Side-chain changes in a minibinder against adenylate kinase

The target is adenylate kinase from Eubacteriales.

Target sequence: MAYRFIFLGAPGSGKGTWSAIVSRRLALSHLSTGDLLRQEVAENSELGQKAKSYMDAGELVPDELILALVDKKLGEANGFILDGYPRNIAQAKSLEEILEKNKISLSKVIYLEVAEDELVRRITSRVVCLNCGATYNLQTMPPTAAGVCDRCGSKLIQRQDDTEDVFRVRLDAYKRQTAPLLAYYEKKGLLHRYKNDGAQTEEGTEDFLKLLTKE

Starting binder sequence: MLTVDEAKVLFEELVEEFEEKTKNGKPEDFKEIAKYLKENALEVFFAFIEAGLEAEAKEVALHLREVKKYLQ

Backbone model:
Amino acid sequence: MAYRFIFLGAPGSGKGTWSAIVSRRLALSHLSTGDLLRQEVAENSELGQKAKSYMDAGELVPDELILALVDKKLGEANGFILDGYPRNIAQAKSLEEILEKNKISLSKVIYLEVAEDELVRRITSRVVCLNCGATYNLQTMPPTAAGVCDRCGSKLIQRQDDTEDVFRVRLDAYKRQTAPLLAYYEKKGLLHRYKNDGAQTEEGTEDFLKLLTKE
Amino acid sequence: MLTVDEAKVLFEELVEEFEEKTKNGKPEDFKEIAKYLKENALEVFFAFIEAGLEAEAKEVALHLREVKKYLQ
């Protein structure tokens, strides 16, 4: 039986980490739009060539091309996690049409919830290396030497957009943009909320997997 | 795929290098620098798209358009 998930979550919610874990444990295709674009461009496919022409012209890749990429991969995948798509109701409705065309139904849409003060705590404890992009958490995964990147030895700093005030503005915008999408899937009986407030443990991973596979 | 933080660092570096080289560089340096910048900016673009950071991805695309002028 193939599982078919959509993962949703605010910045810092752990969506990418959970997507990687679940895709490995359940042998699912992890379908992220950025990675799909990279693969098509690298393969020099017809879709990849079209995407590159938009980027070379200073444009975003249009939604219809993104949808074509998703459609192609949905036809190939036995089970999947969609990550980063859909992001709005228009995209959700377009996806519904493609799922129906391929005679596929979603198993669950998972919203990874993290309390706002926990998200703030994660962001404000984070430092980054401006030379190589390595990240650290001063409380849970600190560098070996204070203020020094373990990977390249450069100075670590807190990014300007990692301050509490900037992050709360970004989080509020995310919540406003995502609320209609959550309501859409809740009305369809597909939405499941998972609180991701703690550290990821083996017990927590097994509990999450039980939630995903129950039904 | 680059993390969002790796992509942000790389993009800031790419923009700074492009501005410095076009301001102070020699014509024979532009083509090789522009090729390097274009290839790396694509990886930044993909990372921003994966994260749903469309405004940031658009800035990368606009930068790619500027770099392309030097590739002729």

All structures and binding outcomes described here are computed predictions, not measurements.

1. What does K68L, near the end of the binder's third helix, do to the starting design? The candidate scores below it. K68 rests against the target's D56, and with leucine there the model cannot place the binder reliably. A positive side chain probably suits this acidic neighbor better than a hydrocarbon does. The start remains the working design.

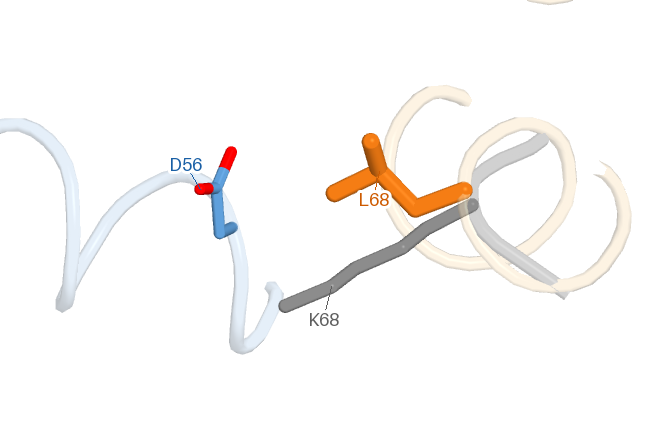
K68L beside target D56, with the variant laid onto the earlier pose; in close-ups the old side chain is gray, the new one orange and target residues blue. Here and below, any dashes link polar atoms that lie close in one sampled model; the description keeps to bonds found in a majority of the models.

2. How does F46Y, which adds a hydroxyl in the second helix, fare? It is disfavored by the calculation, and F46 stays. The phenylalanine lies against the target's L37, R38, V41 and M55, while the tyrosine candidate has no dependable pose. This largely nonpolar patch may offer the hydroxyl neither room nor a hydrogen-bond partner.

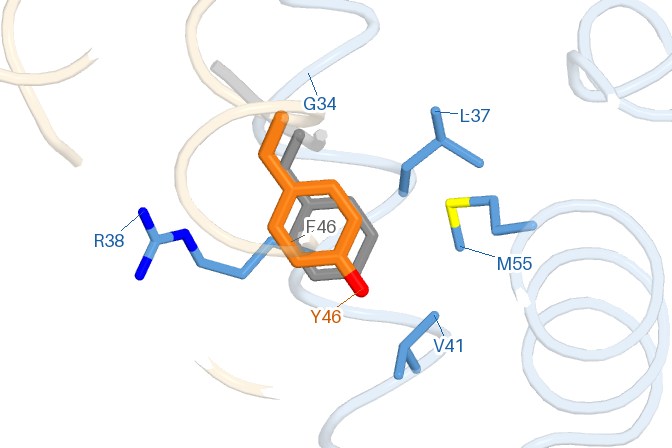
F46Y among target G34, L37, R38, V41 and M55.

3. What follows when E54L removes a charge from the third helix? The predicted effect is negative, so the change is dropped. E54 touches the target's L60 and forms a salt bridge with its R87. Leucine could in principle keep the nonpolar contact but cannot pair with arginine, which may be why the binder's placement becomes uncertain.

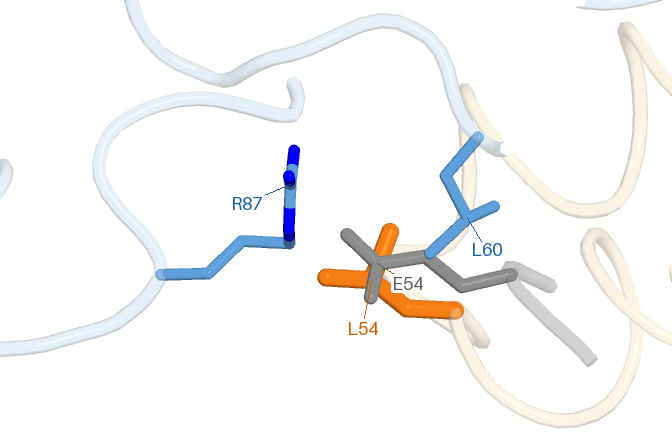
E54L with target L60 and R87.

4. Does R65M, farther along the third helix, help or hurt? By the model, this candidate is less likely to bind, and R65 is retained. The arginine lies over the target's A57 and G58, and methionine yields no trustworthy pose. R65 has no salt bridge to the target to lose, so its contacts do not explain the preference.

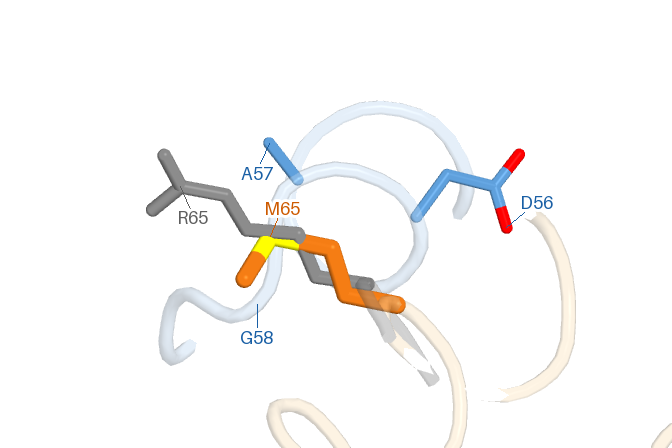
R65M near target D56, A57 and G58.

5. What about an aromatic ring in the third helix, through E54F? It scores below the working design and is set aside. The model finds no convincing arrangement to replace glutamate's contacts with the target's L60 and R87. Leucine and phenylalanine differ in shape but both lack the charge, which suggests that the salt bridge matters.

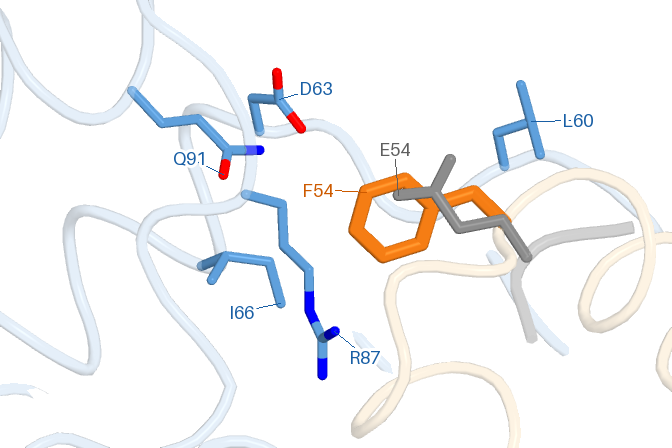
E54F with target L60, D63, I66, R87 and Q91.

6. How does the second helix respond to F45D? The calculation disfavors the change, leaving F45 in place. Its ring sits against the target's M55, L60 and V61, and the aspartate candidate cannot be positioned with confidence. A short, charged side chain would cover less of this greasy surface and be costly to strip of water.

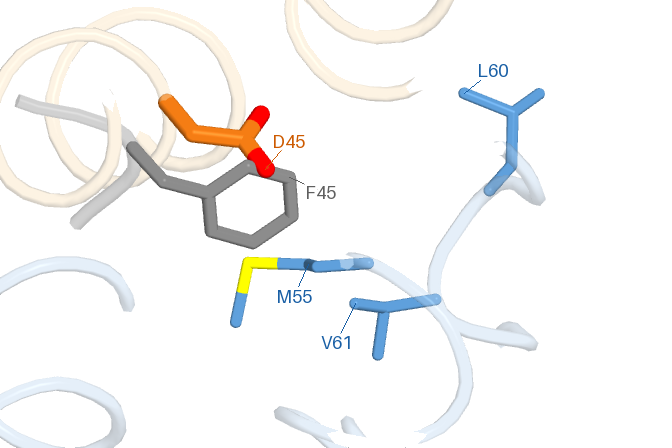
F45D facing target M55, L60 and V61.

7. What happens when E13K reverses a charge in the first helix? The candidate scores far above the working design and replaces it. E13 has no steady contact with the target, whereas K13 lies against the target's N131 and hydrogen-bonds to both its side chain and its backbone. Lysine can donate hydrogen bonds where glutamate cannot, a likely source of the gain. Elsewhere, binder E43 and A61 gain packing against target R38 and E59 respectively, while binder K38 loses its salt bridge to target D56.

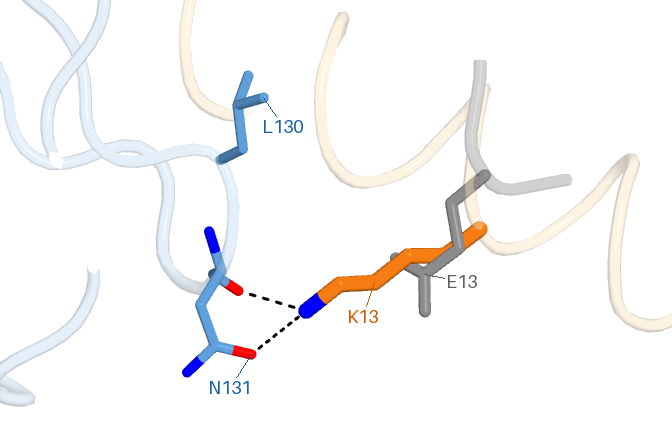
E13K beside target L130 and N131.

8. Where does E50W, in the second helix, rank? It falls far below the working design, so E50 stays. The glutamate hydrogen-bonds to the target's S32, although it also sits near the like-charged target D83. Tryptophan removes that repulsion, yet no reliable pose emerges. The lost hydrogen bond, the added bulk or both probably outweigh any relief.

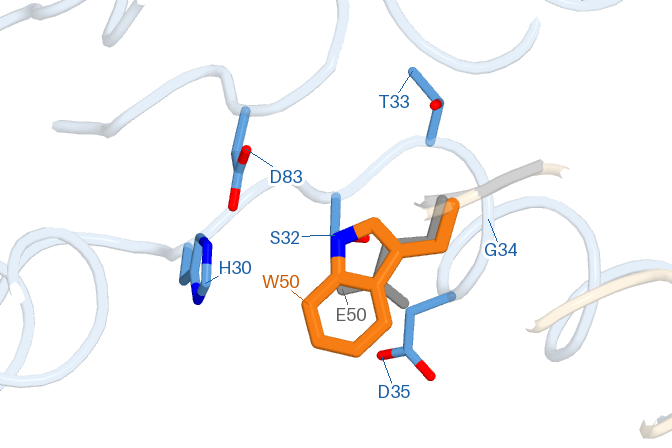
E50W with target H30, S32, T33, G34, D35 and D83.

9. What is the effect of K8D, another charge reversal in the first helix? The prediction is essentially unchanged, and the working design keeps K8. Lysine forms a salt bridge with the target's D161 but lies against its positive R159. Aspartate pairs instead with the target's R126 and R170, and among other shifts, binder D5 loses a salt bridge to target R159. With both charges available on this surface, the gains and losses appear to cancel.

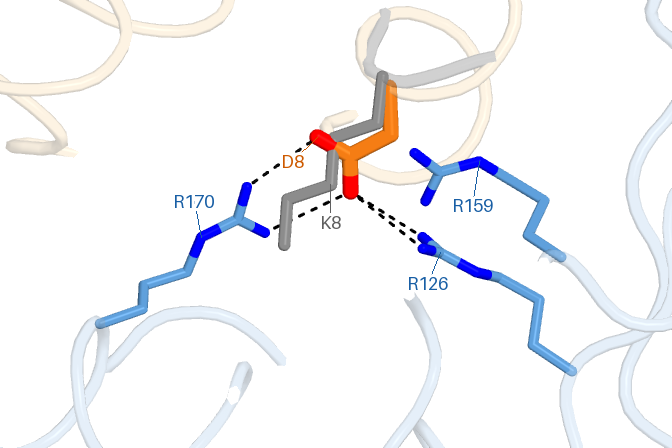
K8D with target R126, R159 and R170, the old binder laid onto the new pose.

10. How does E6Y, also in the first helix, compare? It is strongly disfavored by the calculation and is not kept. E6 touches the target's G133 and forms a salt bridge with its R151. Tyrosine lies against target C132 and G133 but gives up the charge pair. Binder D5 also loses its bridge to target R159 and sits near the like-charged target D162. The added packing seems a poor trade for these electrostatic costs.

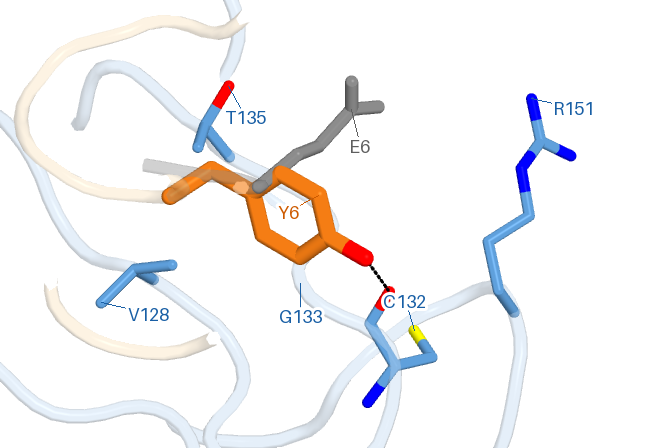
E6Y near target V128, C132, G133, T135 and R151.

11. What does L62Y do in the third helix? The predicted effect is strongly negative, and L62 remains. Leucine rests on the target's G58, which tyrosine only grazes, and binder K58 loses its packing against target G58 and E59. The larger ring may keep the helix from settling onto this loop, though such modest contact changes hardly explain the size of the drop.

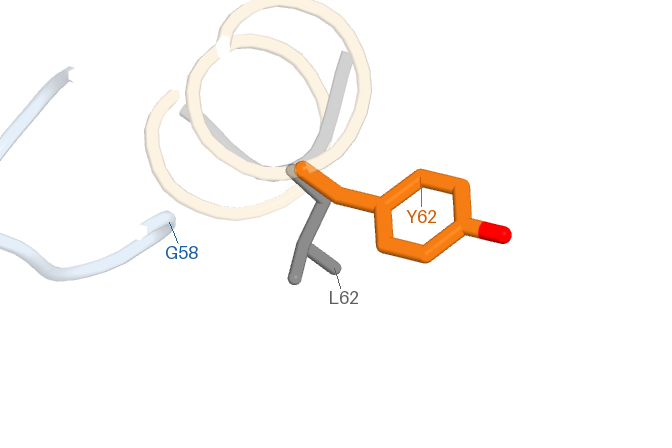
L62Y beside target G58.

12. And A61V, one residue earlier? The model rates it less likely to bind, so alanine is kept. A61 meets the target's G58 and E59, and valine adds target M55. Nearby, binder K58 swaps its packing on that loop for a hydrogen bond, binder K38 regains its bridge to target D56, and binder I49 loses target L37. These mixed shifts give no clear cause, though a branched side chain may fit this close approach less well.

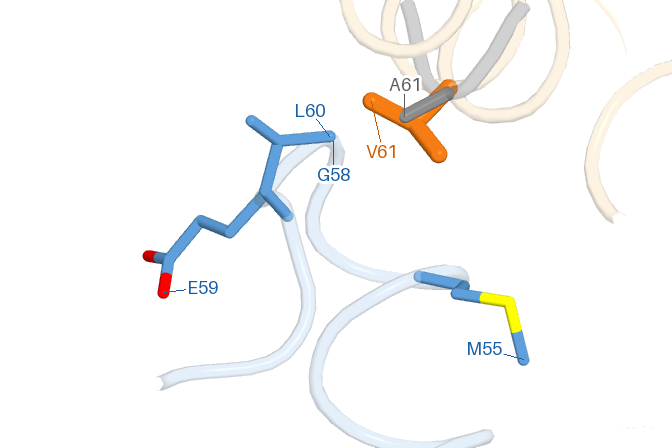
A61V with target M55, G58, E59 and L60.

13. What comes of I49T, a smaller and more polar residue in the second helix? The calculation favors it, and it joins E13K in the working design. Isoleucine contacts the target's T33, G34 and L37. Threonine keeps only G34, but its backbone hydrogen-bonds to target R87. Binder K58 also trades its packing on target G58 and E59 for a hydrogen bond to the G58 backbone. Less bulk may let the binder seat more comfortably.

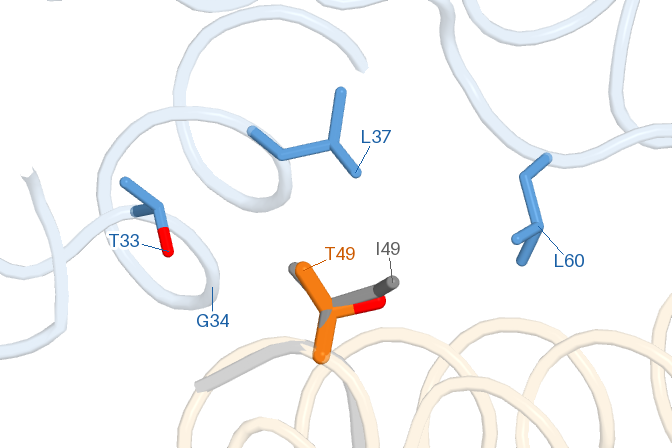
I49T with target T33, G34, L37 and L60.

14. With T49 in place, what does the reversal K13E do? It scores below the working design, which keeps K13. Glutamate merely brushes the target's L130 and N131, the hydrogen bonds to N131 disappear, and binder V9 loses touch with N131 too. Lysine thus comes out ahead in both backgrounds, supporting a role for its hydrogen bonds.

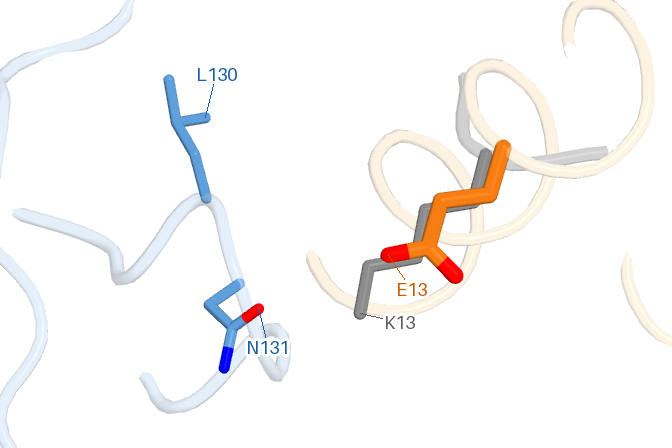
K13E beside target L130 and N131.

15. How does F46Q, an amide in place of a ring in the second helix, fare? By the model it is much less likely to bind, and it is discarded. The candidate has no credible pose, whereas phenylalanine covers the target's L37, R38, V41 and M55. Flexible, polar glutamine presumably cannot supply that broad nonpolar face.

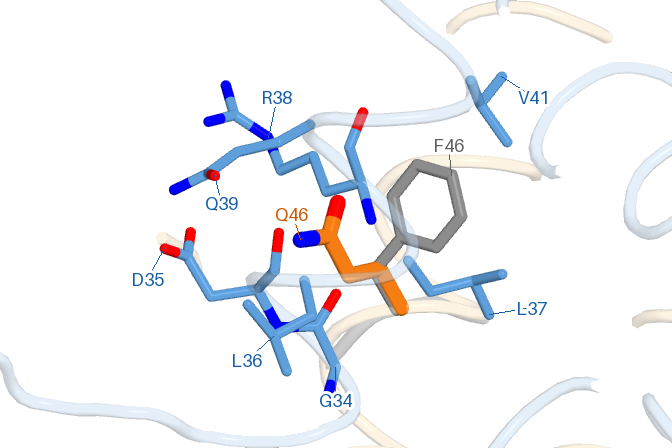
F46Q laid onto the earlier pose, with target residues including G34, L37, R38 and V41.

16. What is the result of L42Y, a turn earlier in the same helix? The predicted effect is positive, and the change is carried forward. Leucine contacts only the target's M55. Tyrosine keeps that contact, reaches target K52 and D56, and hydrogen-bonds to D56. It seems well matched to a boundary where nonpolar surface gives way to charged residues, since ring and hydroxyl can each find a partner.

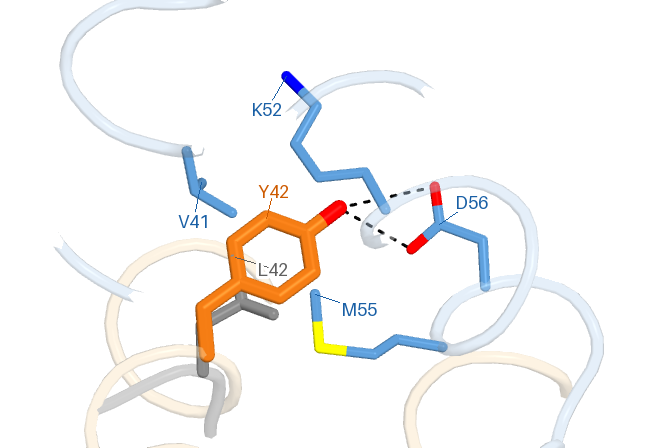
L42Y with target V41, K52, M55 and D56.

17. Which way does A57S, in the binder's third helix, move the prediction? It scores about level with the working design, so alanine stays. Either side chain only skims the target's L60, and the added hydroxyl apparently has little to gain or disturb.

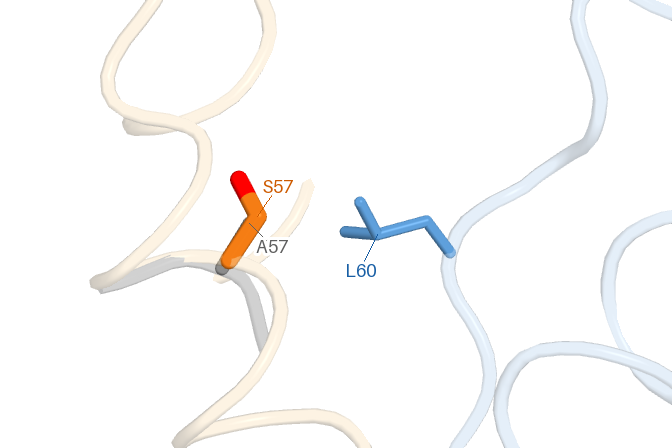
A57S near target L60.

18. What happens when F46K puts a positive charge in the second helix? The calculation strongly disfavors it, and F46 is retained. The model no longer settles on a pose. Lysine would bring a charge to the target's nonpolar L37, V41 and M55, next to its positive R38. Tyrosine, glutamine and lysine all add polarity here and all rank lower, suggesting that this site prefers a purely hydrophobic side chain.

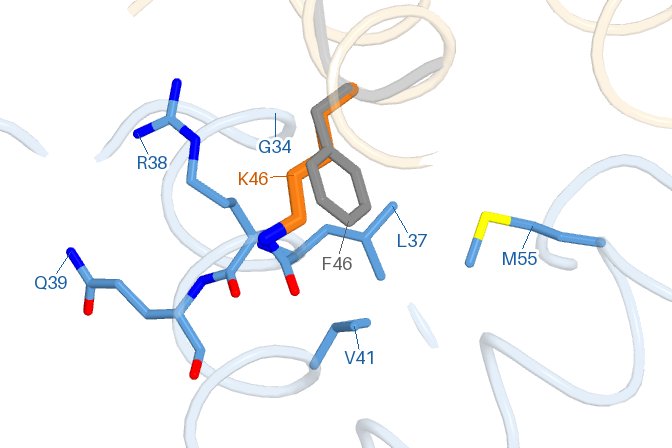
F46K laid onto the earlier pose, with target residues including L37, R38, V41 and M55.

The best design overall is candidate 16, which carries E13K, L42Y and I49T and scores far above the start in the predictions.

Final binder sequence: MLTVDEAKVLFEKLVEEFEEKTKNGKPEDFKEIAKYLKENAYEVFFAFTEAGLEAEAKEVALHLREVKKYLQ

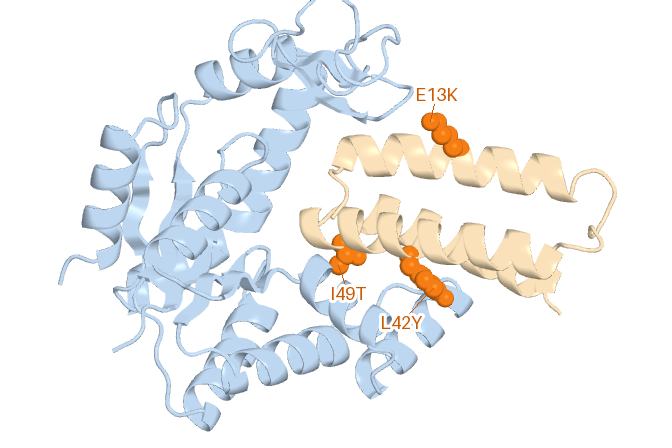
The whole final complex, with the target pale blue, the binder pale orange and the side chains that differ from the start as orange spheres.

Against this target, the predictions favor a hydrophobic center surrounded by matched polar contacts. Binder F45 and F46 supply the center, covering the target's L37, V41, M55, L60 and V61 between them. At its edge, tyrosine at binder position 42 combines packing with a hydrogen bond to target D56. Threonine is preferred to isoleucine at position 49, against target G34, although its backbone hydrogen bond to target R87 is absent from the final model.

Around that center, the model favors lysine at binder position 13 for hydrogen bonds to target N131, and glutamates at positions 6, 50 and 54 for target R151, S32 and R87 respectively. Along the target's D56 to E59 stretch, it prefers the binder's small A61, aliphatic L62 and positive R65 and K68 to the alternatives tried. Binder position 8 accepts lysine or aspartate, and position 57 alanine or serine.

The changes to avoid, by these predictions, are added polarity at binder positions 45 and 46, extra bulk at 61 and 62, and hydrophobic or aromatic replacements for the charged residues at 6, 50, 54, 65 and 68.